Tuning a minibinder against VacJ

A tryptophan sits at the end of a short helical stretch in VacJ from Bacteroidota, with a glycine just before it and a tyrosine just after. The surface around it mixes hydrophobic and acidic side chains, and it is the site considered here for a 77-residue minibinder. All structures and all gains or losses in binding below are computed, and none has been checked by experiment.

Target sequence: MSIQITIITMLDDDFKNLKRSAIVMVPKQPFFDWLLAHDPDTVIEDEIRTGNIYLLPDYETRQQMETWLRKNFSELFEEELFGWYIDEAMWPKHRTFKMFGEWFSYSLYPMVFDTQKGMIEKL

Starting binder: GKKERAEELYEKIEEIAKHMGEYMLLKRGEAAADRYLESGDEEDLDVAIIYYELVAKWQPSLKEEAENKIEELKALR

Co-folded model of the target and the binder:
């Protein structure tokens, strides 16, 4: 017990637990279909398929994160669309939470560890 | 001449790219650079540089990163 606790404590000194939860969003075929519909020459490489991470408020439970997501999914959806096309006329209409789940798979993580020293810079 | 052609290429790409977000611009630049590395076609290198120039111009948060990439690409000439 003490050796395992000591090892965990030493690792925590080097890796800081951020006061954030996270969502990983991975685009699904409807998102790629949308890209190809606007530009058939779009190259969809493995990097695009791995998706993006978004930091959420610091939550303890999956239920808290799901509640936040149901309330805030539109902004995440728009961020993904904006990265490809800034013209909102090109975006899908009537973006419901059902559509969000059809266009993205997502995973929720209550803990985030920063392996780096220093402050996180926002650009 | 070459100068006039380079200006025509930049204007063409800028018009095509004006609706593109940062991910699309970056992917277009990366794809052109990859084509250059595979084929040696100097126009693909020019296309790649232009897309990164547009990133630097239109995406302030990515300007330094884009400028570094432009320097890397120009060194391939």
């Amino acid at each position: 017990m003490s050796i395992q606790i000591t090892i965990i404590t030493m690792l925590d000194d080097d890796f800081k637990n951020l006061k954030r939860s996270a969502i990983v969003m991975v685009p699904k075929q409807p998102f790629f279909d949308w890209l190809l519909a606007h530009d058939p020459d779009t190259v969809i490489e493995d990097e695009i398929r791995t998706g993006n991470i978004y930091l959420l408020p610091d939550y303890e439970t999956r239920q808290q994160m799901e509640t936040w997501l149901r309330k805030n999914f539109s902004e995440l959806f728009e961020e993904e669309l904006f990265g490809w096309y800034i013209d909102e006329a090109m975006w899908p209409k009537h973006r419901t939470f059902k559509m969000f789940g059809e266009w993205f798979s997502y995973s929720l993580y209550p803990m985030v560890f920063d392996t780096q020293k220093g402050m996180i810079e926002k650009l | 001449g070459k100068k006039e052609r380079a200006e025509e290429l930049y204007e063409k790409i800028e018009e095509i790219a004006k609706h593109m977000g940062e991910y699309m611009l970056l992917k277009r630049g990366e794809a052109a650079a990859d084509r250059y590395l595979e084929s040696g076609d100097e126009e693909d290198l020019d296309v790649a540089i232009i897309y990164y120039e547009l990133v630097a111009k239109w995406q302030p948060s990515l300007k330094e990163e884009a400028e570094n990439k432009i320097e890397e690409l120009k060194a391939l000439r």

The model cannot place the starting binder on the target with confidence. Each round makes one or more swaps in the template, meaning the best design so far, and is judged against it.

Round 1. With p.Met20Phe the binder is more likely to bind, by the model, and this design becomes the template. A credible complex now appears, in which Phe20, in a binder loop, rests against target Tyr85. A flat, rigid ring plausibly suits the tyrosine better than a flexible methionine does, although the start offers no reliable contacts for comparison.

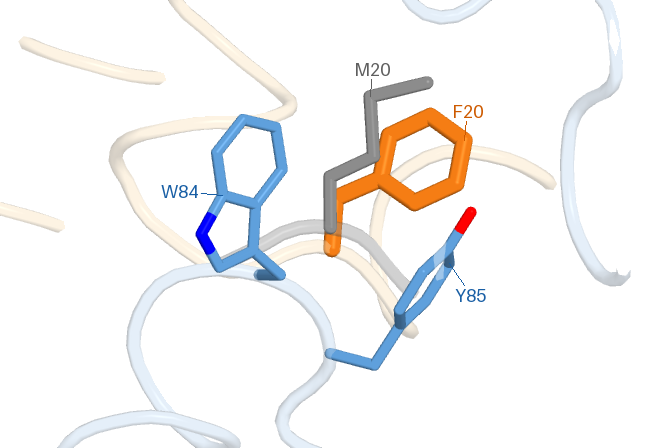
The p.Met20Phe swap beside target Trp84 and Tyr85, with the old side chain in gray, the new one in orange and target residues in blue. Each close-up shows one of several predicted models, with close polar atoms joined by dashes; the text follows the consensus of the predictions, so the two can differ.

Round 2. The swap p.Gly21Pro ranks about level with the template, which is retained. Gly21, in the same loop, makes a backbone hydrogen bond with target Trp84. Proline, which has no amide hydrogen, lacks that bond and instead leans on Gly83, Trp84 and Ile86. The pose shifts: binder Ile16 and His19 reach Tyr85, and His19 also meets Met90, while binder Glu22 and Tyr23 lose their backbone bonds to Gly83. New packing seems to offset the lost hydrogen bonds.

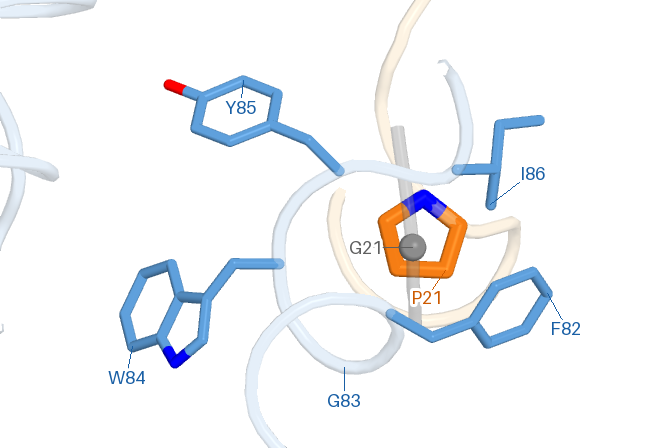
The p.Gly21Pro swap with target residues Phe82 to Ile86.

Round 3. Next comes p.Lys27Met, which ranks higher and is carried forward. In the binder's second helix, Lys27 forms a salt bridge with target Glu45 and lies against Trp84. Methionine trades these for contact with Thr42 and Val43. An uncharged side chain on this small patch is apparently worth more than the ion pair, which has to compete with water.

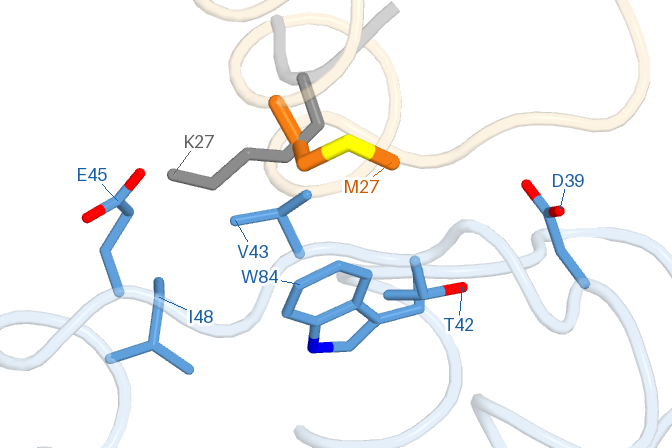
The p.Lys27Met swap among target Asp39, Thr42, Val43, Glu45, Ile48 and Trp84.

Round 4. The model finds p.Met27Pro far less likely to bind, so methionine stays. Where Met27 covers target Thr42 and Val43, the variant has no dependable placement at all. Proline inside a helix removes a backbone hydrogen bond and tends to cause a kink, so the damage probably extends beyond one missing side chain.

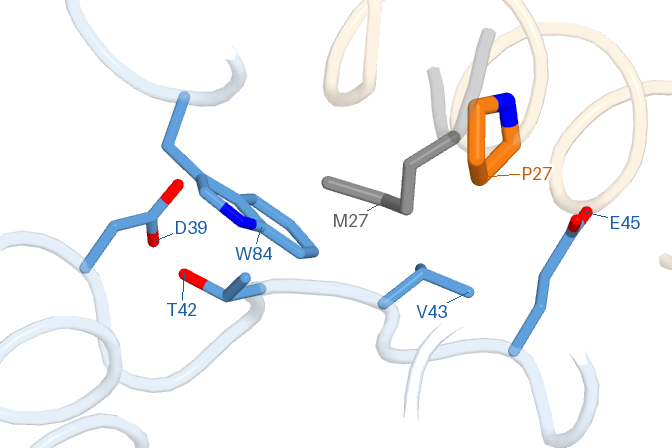
The p.Met27Pro swap near target Asp39, Thr42, Val43, Glu45 and Trp84.

Round 5. For p.Gly21Ser the rank is far lower, and the swap is dropped. Glycine bonds through its backbone to target Trp84, whereas with serine the model cannot settle on a complex. The close approach may leave little room for even a small side chain. Space cannot be the whole story, since proline is tolerated, but that variant sits in a shifted pose.

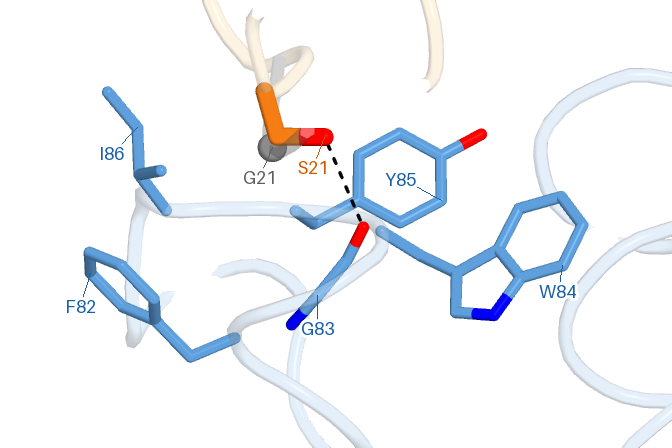
The p.Gly21Ser swap with target residues Phe82 to Ile86.

Round 6. Introducing p.Arg28Pro makes predicted binding far less likely, and the template stands. Arg28, in the second helix, pairs with target Asp39; with proline there, the docking becomes uncertain. The swap removes a positive charge and puts a helix breaker in its place, and this round cannot separate the two effects.

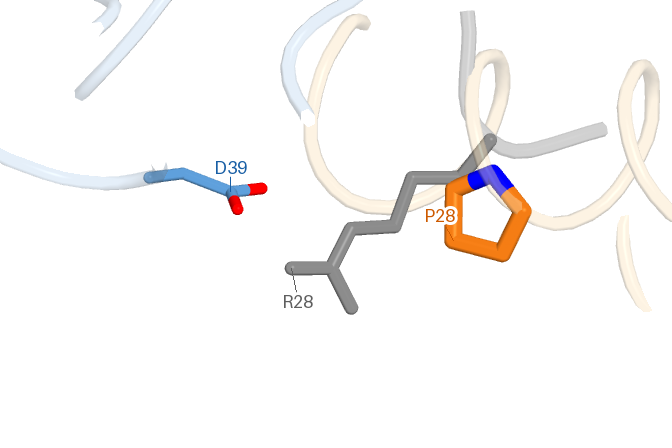
The p.Arg28Pro variant laid onto the template's pose, next to target Asp39.

Round 7. With p.Ser61Ile the ranking is essentially unchanged, and serine is kept. This position, in the binder's fourth helix, touches Leu123 at the target's C-terminus both before and after. A larger hydrophobic side chain finds no new partner, which suggests a peripheral contact.

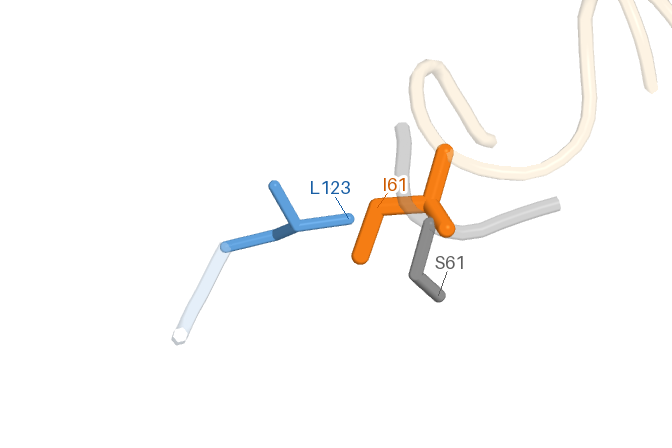
The p.Ser61Ile swap beside target Leu123.

Round 8. The pair p.Phe20Lys + p.Arg28Lys ranks lower, and neither swap is adopted. Lys28 preserves the salt bridge to target Asp39. Lys20, however, only grazes Asp39, Trp84, Tyr85 and Ile86, where Phe20 sits firmly against Tyr85. Losing the ring is the likelier cause, though neither lysine is tested alone.

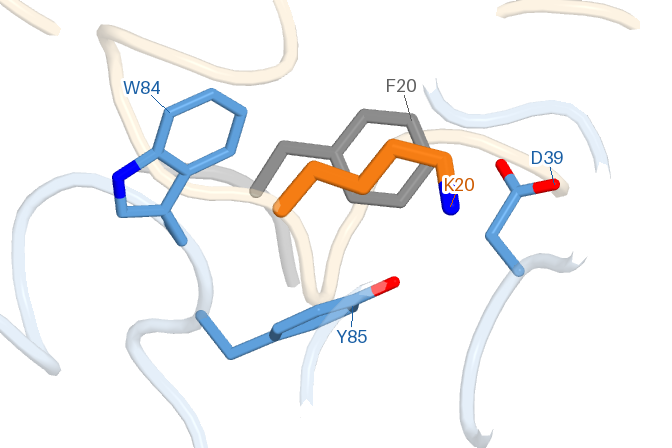
The p.Phe20Lys swap near target Asp39, Trp84 and Tyr85.

Round 9. By the model, p.Phe20His is less likely to bind, so phenylalanine remains. Both rings lie against target Tyr85, and the contacts alone do not explain the drop. Histidine is smaller and more polar, so it may gain less from being buried there.

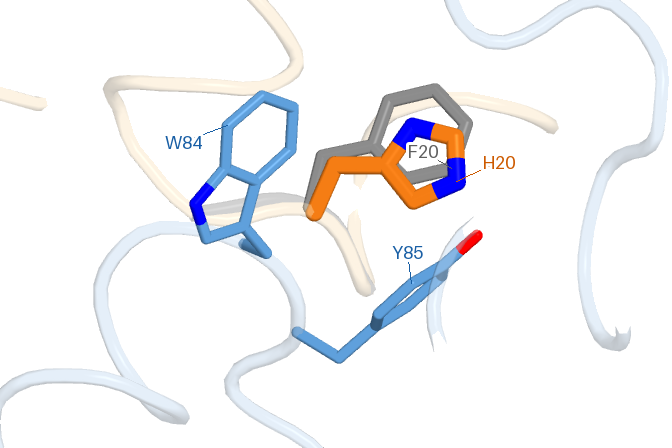
The p.Phe20His swap beside target Trp84 and Tyr85.

Round 10. The variant p.Gly21Phe ranks far below the template and is set aside. In place of a complex with Gly21 bonded to target Trp84, the model gives no trustworthy arrangement. A bulky ring presumably obstructs the meeting of the two backbones, in line with the serine result.

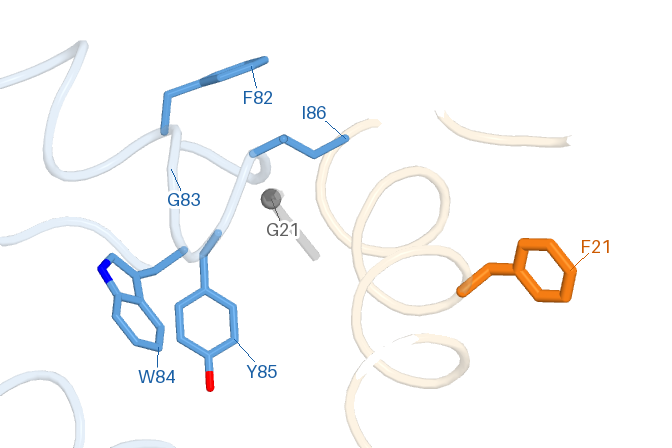
The p.Gly21Phe variant laid onto the template's pose, with target residues Phe82 to Ile86.

Round 11. After p.His19Phe the design is about as likely to bind as before, by the model, and the template does not change. His19, in the binder loop, makes a backbone hydrogen bond with target Ile86. Phenylalanine keeps it and adds contact with Asp87, but a nonpolar ring beside an acidic residue seems to bring little on its own.

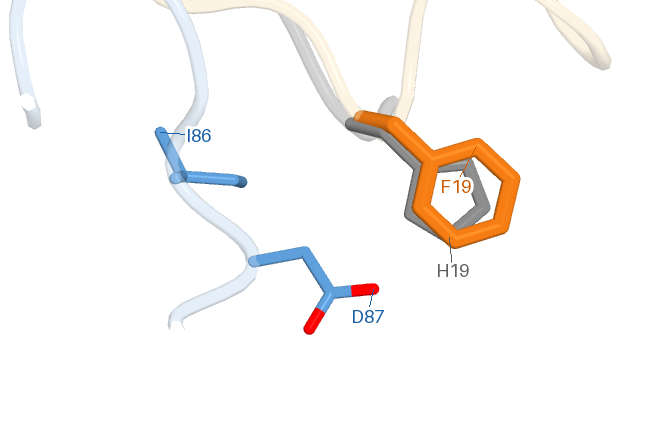
The p.His19Phe swap next to target Ile86 and Asp87.

Round 12. At the same position, p.His19Ile ranks higher and becomes the template. Isoleucine retains the backbone bond to target Ile86 and nestles against both Tyr85 and Asp87. Its branched side chain favors an extended backbone, which may suit this pairing better than either ring does. Elsewhere, binder Asp34 is no longer close to the like-charged target Glu45, which could also help.

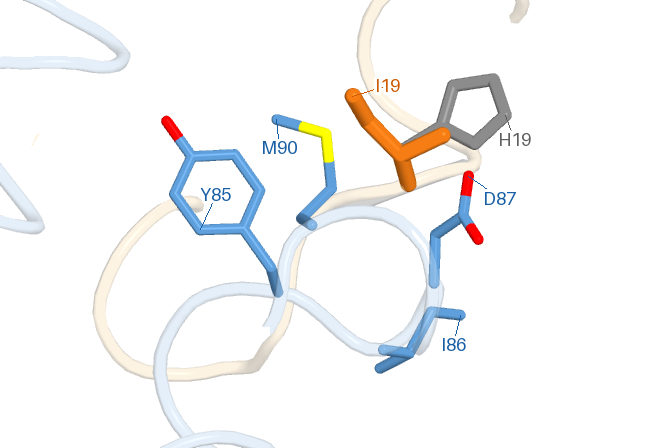
The p.His19Ile swap among target Tyr85, Ile86, Asp87 and Met90.

Round 13. The swap p.Met24Ile leaves the design far less likely to bind, by the model, and is not kept. Met24, in the second helix, lies across target Trp84 and Tyr85, while the isoleucine variant cannot be docked with confidence. Both residues are hydrophobic, so shape probably matters: methionine is long and pliable, whereas isoleucine is bulky near the backbone and less comfortable in a helix.

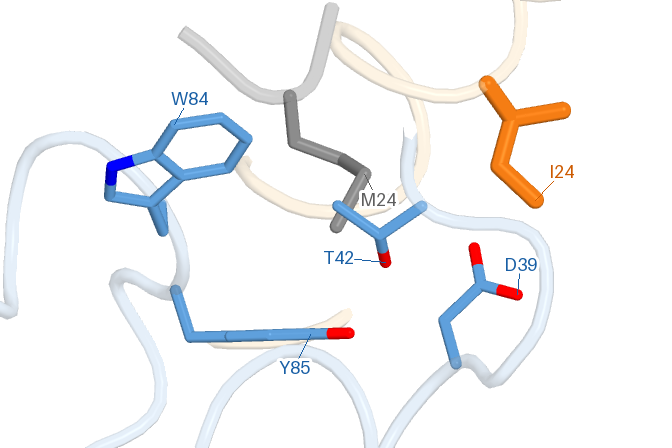
The p.Met24Ile variant laid onto the template's pose, near target Asp39, Thr42, Trp84 and Tyr85.

Round 14. A far lower rank follows p.Gly21Lys, and glycine stays. Again the complex that holds the backbone bond to target Trp84 gives way to an uncertain one. Polar, aromatic and charged side chains now share this result, which points to space or loop geometry more than to any one chemistry.

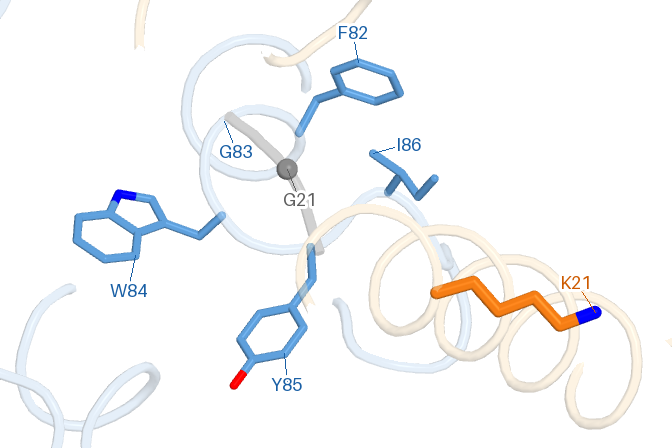
The p.Gly21Lys variant laid onto the template's pose, with target residues Phe82 to Ile86.

Round 15. Together, p.Glu22Arg + p.Ala31Leu make binding more likely, by the model, and both enter the template. Both lie in the second helix. Arg22 keeps the backbone bond that Glu22 makes with target Gly83, rests against that glycine and adds a salt bridge to Glu79. Leu31 reaches Val43, where alanine has no steady contact, and binder Ile19 now touches Met90. Matching charge and added hydrophobic cover are both plausible gains, but the credit cannot be divided.

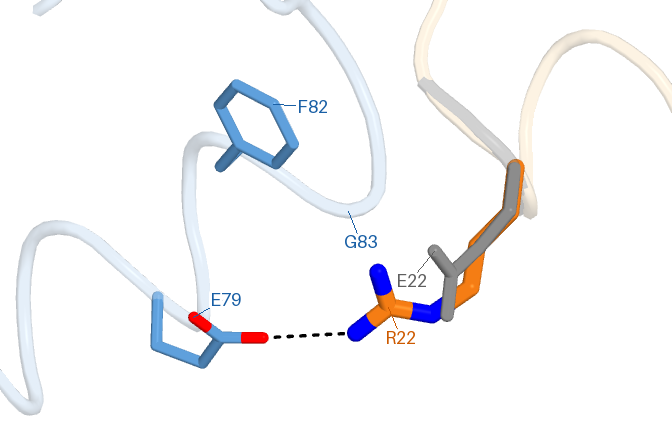
The p.Glu22Arg swap near target Glu79, Phe82 and Gly83.

Round 16. With p.Phe20Val the design ranks far lower, and the template is kept. Valine still touches target Tyr85, but neighboring binder Ile19 loses Met90 and gains a backbone bond with Asp87. The loop appears to resettle around the smaller side chain, and the added bond does not make up for the missing ring.

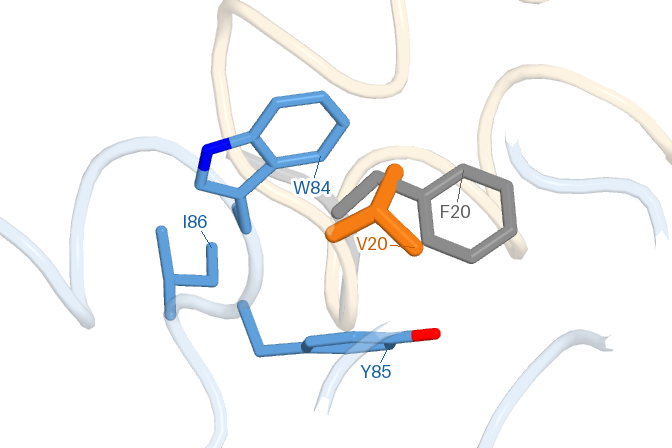
The p.Phe20Val swap beside target Trp84, Tyr85 and Ile86.

The best design overall comes from round 15 and carries p.His19Ile + p.Met20Phe + p.Glu22Arg + p.Lys27Met + p.Ala31Leu. It ranks far higher than the start, and the model is confident of its interface.

Final binder: GKKERAEELYEKIEEIAKIFGRYMLLMRGELAADRYLESGDEEDLDVAIIYYELVAKWQPSLKEEAENKIEELKALR

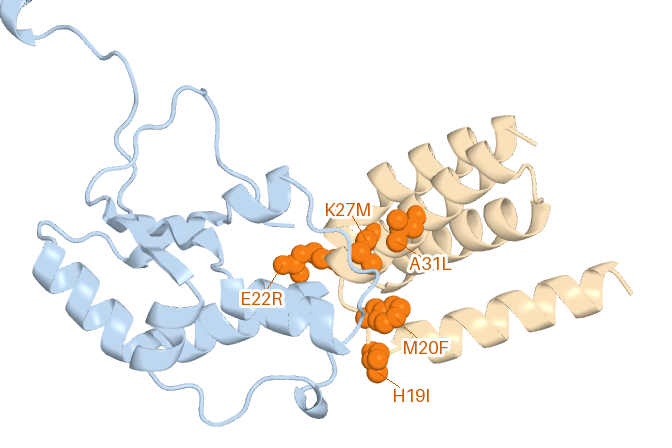
The whole final complex, with the target in pale blue, the binder in pale orange and side chains that differ from the start as orange spheres.

The predictions favor a binder that pairs its backbone with the target stretch from Gly83 to Ile86. Binder Ile19 bonds to Ile86, Gly21 to Trp84, and Arg22 and Tyr23 to Gly83. Around that pairing, the preferred side chains are a branched hydrophobic one at position 19, a large nonpolar ring at 20 against Tyr85, and a flexible methionine at 24 over Trp84 and Tyr85. Tyr23 covers target Ile48 and Trp84, though it is never varied.

Farther along the helix, the model favors hydrophobic cover for target Thr42 and Val43, supplied by Met27 and Leu31, and arginines at 22 and 28 face the acidic Glu79 and Asp39. Support for Arg22 and Leu31 comes only as a pair, and position 61 appears to matter little. The predictions argue against smaller or polar residues at 20, isoleucine at 24, and proline at 27 or 28. Position 21 is best left as glycine, since only proline matches it among the replacements tried, and then in a shifted pose.